Client: My target is a DUF223 domain-containing protein from malvids: MSPEESDKLLESMFGREDWEFERIICNADLDQKGDIIVLVDEVKKYIAPGLKKKEVQDLENGKPIDILLFDEDFKAFYKLKLNFSRPYFLLCDTTLFYDNKKLTVGRRLGFRYEPCFAMLVVKSLN

The starting binder is a nanobody: EVQLVESGGGLVQAGGSLRLSCVASGIIGPMESVAWYRQPPGNERDWVATIFEGFFPYADSVKGRFTVSRDNAKNTLYLQMNSLEPEDTATYYCWDQQRDIWGQGTLVTVSS

This is the structural model for those sequences.
């Protein structure tokens, strides 16, 4: 995919409201060193179908995989890790995202996975 | 200490062009995620464009008229602004999103 095609595809995502799963930020999220919990059912339904075979194997073996996060509100990118940490999945390396987003208890976040970029898109819904 | 300094603002007639620079000092390693924002007089800051690796998304209002680029050897980001309109009048800021550092801004005034 050319750089111009990638930019057009990324820009076509702006303003979409078809969020696949949501997270309401609670005290535990803020206290867990900034990691974001993702439920097993959410990963299985929305993320895993777009993963490469190696990435699925890595997660099953407890090895983190690379995942991008794009904040649609600030048009900002973050390099995160996704890891299985029983009984949940965790998005890790999230400190900059929390700091920039100024996440507080009660913030409602919508997520959508874009497999062509190996990327989660996030937006504040409240 | 890391600092971002914008420059290149000024007064320009509608239809004209300006090139803004954002020079980073004290940064070790590349600026991997940086954005241009602008704040029109009496309004909130609006997103203009982001540079992240191979991604260069632009706000609809500036597509086709503005181009972002960078010179890694100089730790400098550029915003080339063509076909300027009075609505482009604003203070322009660069933001290093990884370090959460903003520059002080450079004023662009587009007269009719």
């Amino acid at each position: 995919m050319s750089p111009e095609e990638s930019d057009k595809l990324l820009e076509s995502m702006f303003g979409r409201e078809d969020w696949e799963f949501e997270r309401i930020i609670c005290n535990a999220d803020l206290d867990q060193k900034g990691d974001i919990i993702v439920l097993v059912d959410e990963v299985k339904k929305y993320i895993a179908p777009g993963l490469k075979k190696k990435e699925v194997q890595d997660l099953e073996n407890g090895k983190p995989i690379d995942i991008l996060l794009f904040d649609e509100d600030f048009k900002a990118f973050y390099k995160l890790k996704l890891n299985f940490s029983r009984p949940y999945f965790l998005l890790c390396d999230t400190t900059l995202f929390y700091d920039n987003k100024k996440l507080t208890v009660g913030r409602r976040l919508g997520f959508r996975y874009e497999p062509c970029f190996a990327m989660l898109v996030v937006k504040s819904l409240n | 200490e890391v600092q971002l300094v914008e420059s290149g603002g000024g007064l320009v007639q509608a239809g004209g062009s300006l090139r803004l620079s954002c020079v980073a000092s004290g940064i070790i390693g590349p600026m991997e995620s940086v954005a241009w924002y602008r704040q029109p007089p009496g309004n909130e800051r609006d997103w203009v464009a982001t540079i992240f690796e191979g991604f260069f998304p632009y706000a609809d209002s500036v597509k086709g008229r503005f181009t972002v680029s960078r010179d890694n050897a100089k730790n400098t980001l550029y915003l080339q602004m063509n076909s300027l309109e009075p609505e482009d009048t604003a203070t322009y800021y660069c933001w290093d999103q990884q370090r959460d550092i903003w520059g002080q801004g450079t004023l662009v005034t587009v007269s009719s």

Where do they meet?

Consultant: The site spans target strand residues L68 and K75 to K79, loop residues F14 and F74, and helical residues including D7, L10, E11, N100 and F117. The binder's CDR2 covers the hydrophobic patch around target F77, CDR3 lies against target F74, A76 and N100, and binder E32 and E53 form salt bridges with target K79. Numbering is sequential along each chain, with no antibody scheme. All structures and binding outcomes here are computed, not measured.

Client: Binder S33, in CDR1, only grazes target F77. Tell me what S33N does to predicted affinity.

Consultant: It lowers it sharply. The variant has no reliable docked arrangement, which suggests that the larger amide is hard to accommodate beside the target strand.

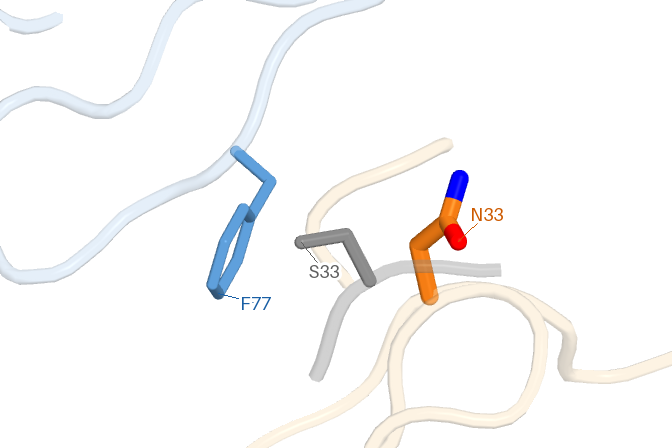
S33N beside target F77, with the old side chain gray, the new one orange and the target blue. In every panel, a dashed line is a polar contact in that particular model; only those that persist from model to model count as bonds in the text.

Client: Binder F52, in CDR2, rests against target L68, F77 and K79. Could you tell me whether F52L improves predicted affinity?

Consultant: No, it drops steeply, and no convincing complex emerges. Leucine is still hydrophobic, but probably cannot reproduce the broad, flat face that phenylalanine offers these residues.

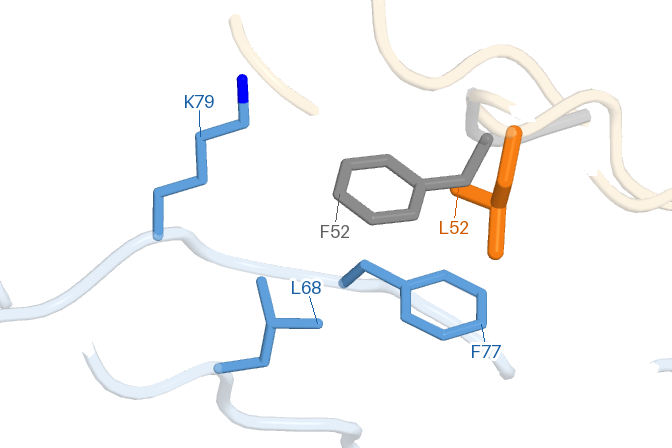
F52L laid onto the earlier design's pose, with target L68, F77 and K79.

Client: At that same position, is F52M an upgrade or a downgrade?

Consultant: A large predicted downgrade, again without a dependable placement. Methionine can bend to fit many pockets, so this one may need the rigid shape of a ring.

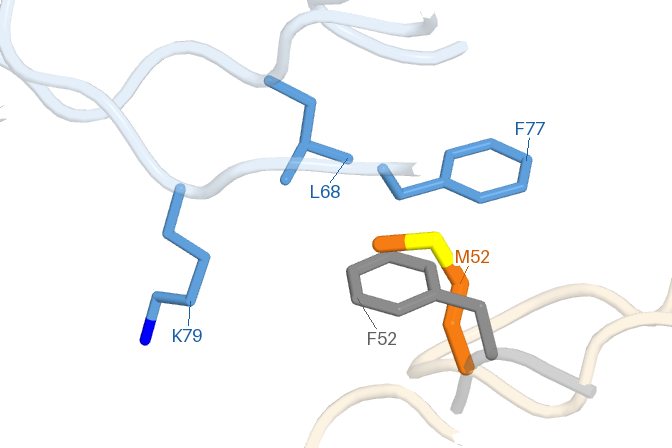
F52M with target L68, F77 and K79.

Client: Binder T50, in CDR2, hydrogen-bonds to the backbone of target K75 and leans on F77. Does T50Q sacrifice modelled binding strength?

Consultant: Yes, a great deal, and the binder's position becomes uncertain. Threonine holds a hydroxyl and a methyl close to its backbone, whereas glutamine's polar end probably reaches too far.

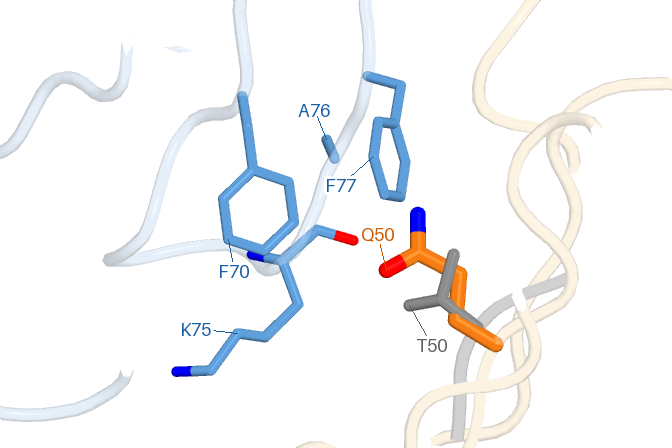
T50Q laid onto the earlier design's pose, with target F70, K75, A76 and F77.

Client: Binder P57, in CDR2, touches target L10, E11 and F14, while binder F52 covers target L68, F77 and K79. What is the expected outcome of F52P+P57H?

Consultant: Probably much weaker binding, with no settled complex. Losing the F52 ring could suffice, given the earlier variants, but the two effects cannot be separated. The starting design remains the running best.

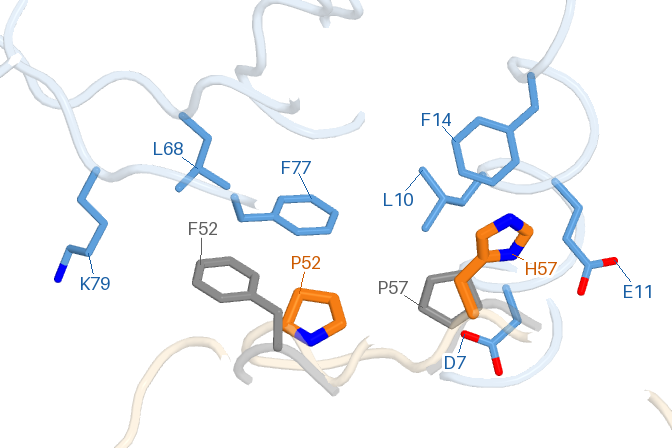
F52P+P57H with target L10, E11, F14, L68, F77 and K79.

Client: Binder F56, in CDR2, hydrogen-bonds through its backbone to target D7, and binder Q98, in CDR3, brushes target L96. What does F56R+Q98D do to predicted affinity?

Consultant: It raises it, and both substitutions enter the running best. R56 keeps the backbone bond and D98 stays marginal, so the contacts do not explain the gain. Arginine may suit the acidic surroundings of target D7, but neither substitution can be credited alone.

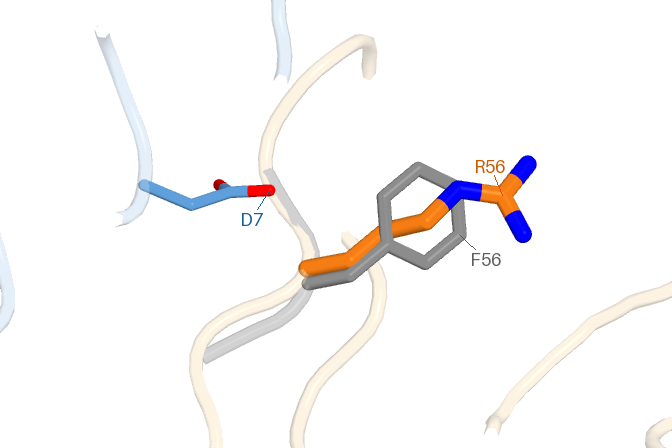
F56R beside target D7.

Client: Binder P57 now sits against target L10 and E11. Could you say whether P57L improves predicted affinity?

Consultant: No, it holds about steady, so proline stays. Leucine keeps those neighbours and also reaches target D7, F70 and F77. The extra packing may be offset by the loss of proline's backbone rigidity.

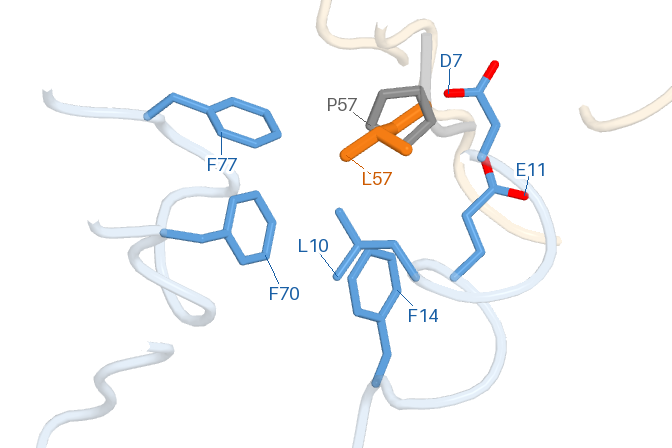
P57L with target D7, L10, E11, F14, F70 and F77.

Client: Binder S33 skims target F77, and the backbone of binder R56 bonds to target D7. Is S33T+R56W an upgrade or a downgrade?

Consultant: A severe downgrade in the prediction, which yields no trustworthy complex. Threonine's extra methyl might crowd the target strand, or tryptophan might suit the acidic helix poorly. Either or both could be responsible.

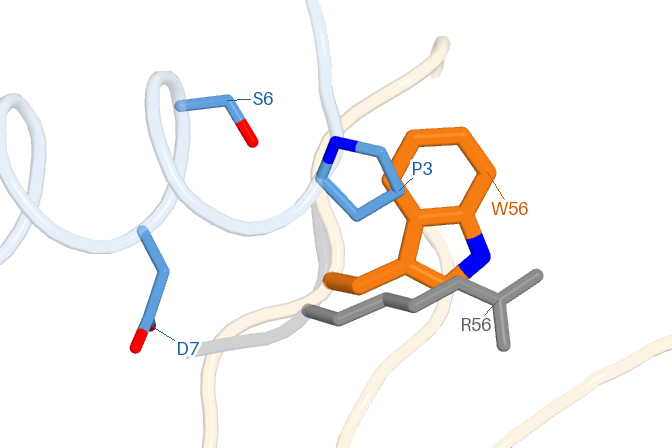
R56W with target P3, S6 and D7.

Client: Binder D100, in CDR3, makes only glancing contact with target N100 and K102. Does D100N sacrifice modelled binding strength?

Consultant: No, it improves, and the substitution joins the running best. The binder's new N100 hydrogen-bonds to the target's N100 and nestles against it. An amide can donate hydrogen bonds as well as accept them, and is easier to bury than a carboxylate, which probably helps.

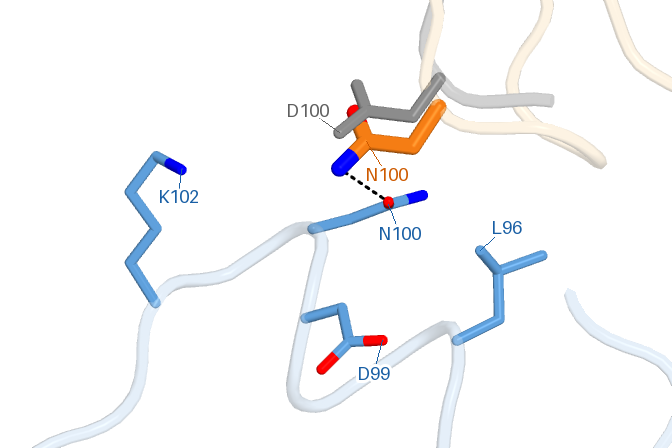
Binder D100N with target L96, D99, N100 and K102.

Client: In this new background, binder S33 still hardly meets target F77. What is the expected outcome of S33N here?

Consultant: Probably greatly diminished binding. N33 bonds to the backbone of target F77, and binder W95 picks up target A76. However, the hydrogen bonds from binder T50 to target K75 and from binder Q97 to target N100 disappear. The larger residue seems to gain its bond by displacing other parts of the interface.

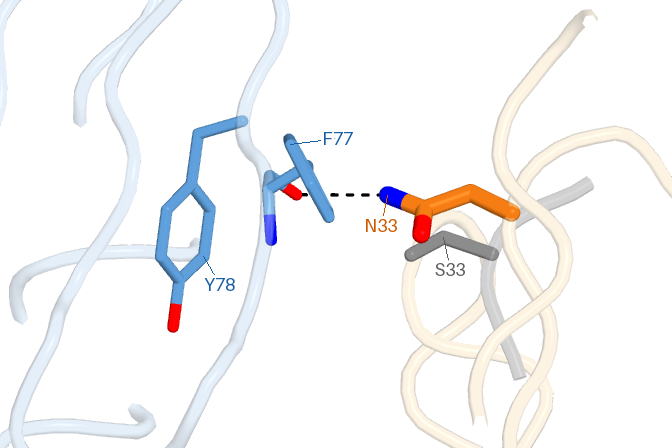
S33N with target F77 and Y78.

Client: Binder F55, in CDR2, lies among target L10, F77 and F117. Tell me what F55K does to predicted affinity.

Consultant: It lowers it greatly. Lysine keeps target L10 and F117 but loses F77. Binder T50 and Q97 lose their original hydrogen bonds and Q97 leaves target A76, and new contacts from binder Y37, W95 and Q97 do not compensate. A charge is probably costly in this hydrophobic cluster.

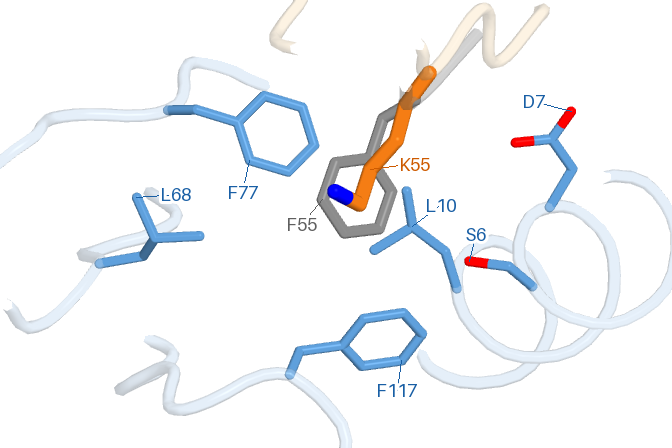
F55K with target L10, L68, F77 and F117.

Client: Binder Q97, in CDR3, touches target A76 and bonds through its backbone to target N100. Could you tell me whether Q97V improves predicted affinity?

Consultant: Yes, it improves, and Q97V is carried forward. Valine keeps both contacts and adds target Y78. Elsewhere, binder S33 now hydrogen-bonds to the backbone of target F77, and binder W95 reaches target A76. A compact nonpolar side chain may let the binder sit more snugly along the strand.

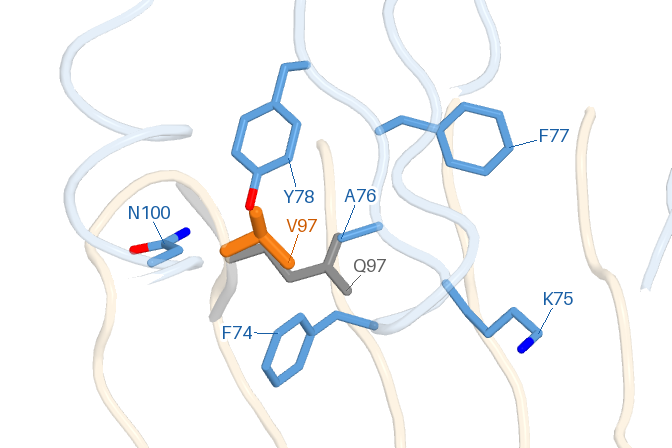
Q97V with target F74 through Y78 and N100.

Client: Binder S33 now has that backbone partner, and binder F52 still meets target L68, F77 and K79. Is S33W+F52W an upgrade or a downgrade?

Consultant: A major predicted downgrade, with no credible docking. Two bulky indoles probably overfill the space around target F77, though this variant cannot apportion the blame.

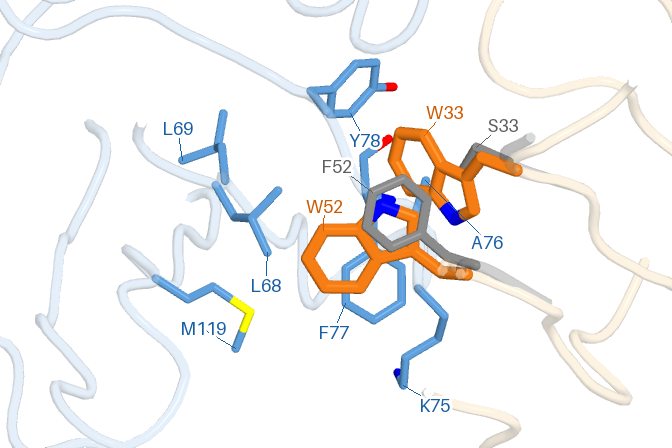
S33W+F52W laid onto the earlier design's pose, with target L68, L69, K75 through Y78 and M119.

Client: Binder E32, in CDR1, pairs with target K79, and binder G54, in CDR2, just brushes target P3 and D7. Does E32H+G54Y sacrifice modelled binding strength?

Consultant: Yes, it does. Y54 rests on target S6, and binder M31 and S33 gain packing on target K79 and F77, respectively. But H32 finds no lasting partner, and binder E53 also loses its salt bridge to target K79. The lost charge pairing plausibly outweighs the new packing, although replacing glycine could have its own cost.

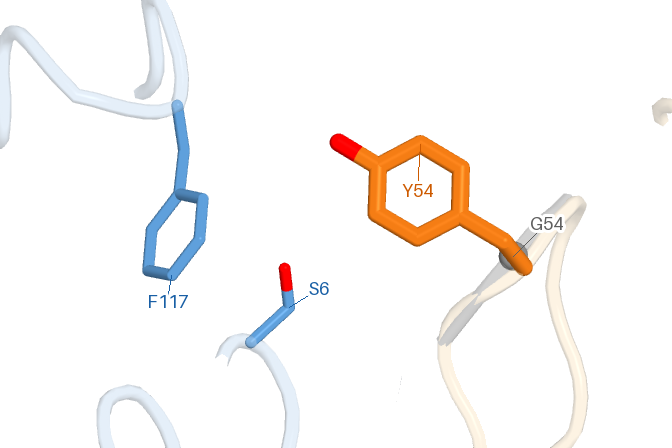
G54Y with target S6 and F117.

Client: Back at binder F55, against target L10, F77 and F117, what is the expected outcome of F55I?

Consultant: Probably diminished binding. Isoleucine holds target F77 and F117 but lets go of L10. Together with the lysine result, this suggests that the position needs both hydrophobicity and enough breadth to span the cluster.

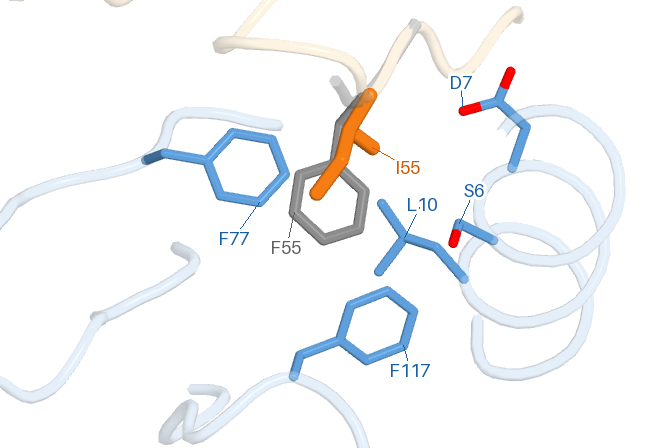
F55I with target S6, D7, L10, F77 and F117.

Client: With binder F52 seated on target L68, F77 and K79, what does F52W alone do to predicted affinity?

Consultant: It lowers it drastically, leaving no well-defined complex. Aromatic character is evidently insufficient. Since leucine and methionine also fare badly, the pocket seems to select phenylalanine's particular size and shape.

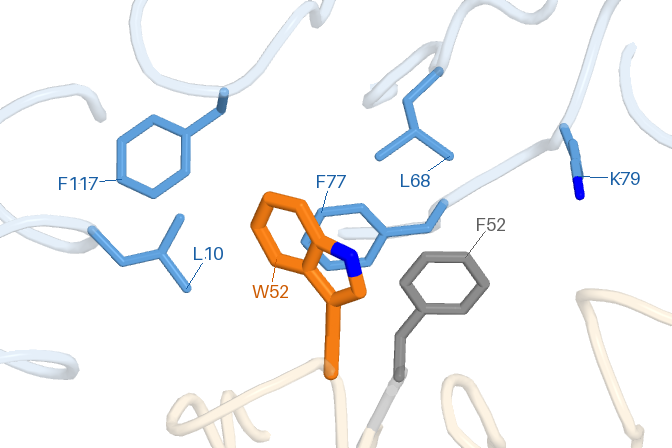
F52W with target L10, L68, F77, K79 and F117.

Client: Which design comes out best overall?

Consultant: The one carrying F56R+Q97V+Q98D+D100N. It is predicted to bind far better than the start, and its interface is modelled with confidence. Its sequence is: EVQLVESGGGLVQAGGSLRLSCVASGIIGPMESVAWYRQPPGNERDWVATIFEGFRPYADSVKGRFTVSRDNAKNTLYLQMNSLEPEDTATYYCWDVDRNIWGQGTLVTVSS

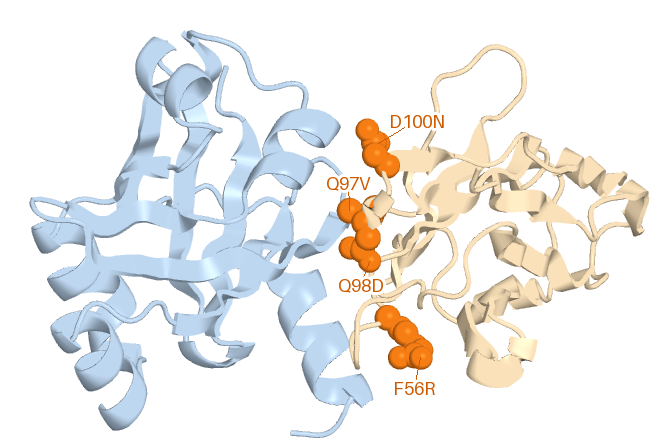
The whole final complex, with the target pale blue, the binder pale orange and the side chains of F56R+Q97V+Q98D+D100N as orange spheres.

Client: So what does this target want from a binder?

Consultant: The predictions favor a closely fitted core around target F77: phenylalanine at binder positions 52 and 55, with the small hydroxyl residues S33 and T50 bonding to the target's backbone. Around it, the best design retains binder E32 and E53 opposite target K79, and binder K63 opposite target E11. Binder Y37, W47, Y58 and W95 also make contacts, but no variant tests them.

The predicted gains lie outside that core. In CDR3, they favor compact, hydrophobic valine at 97 and a neutral amide at 100. Binder R56 and D98 are supported only as a pair, and position 57 accepts proline or leucine.

The predictions argue against enlarging binder 33 or 50, replacing either core phenylalanine even with another hydrophobic residue, or putting lysine at 55. Less certainly, they warn against giving up the salt bridges to target K79. A new contact should always be weighed against the ones it displaces.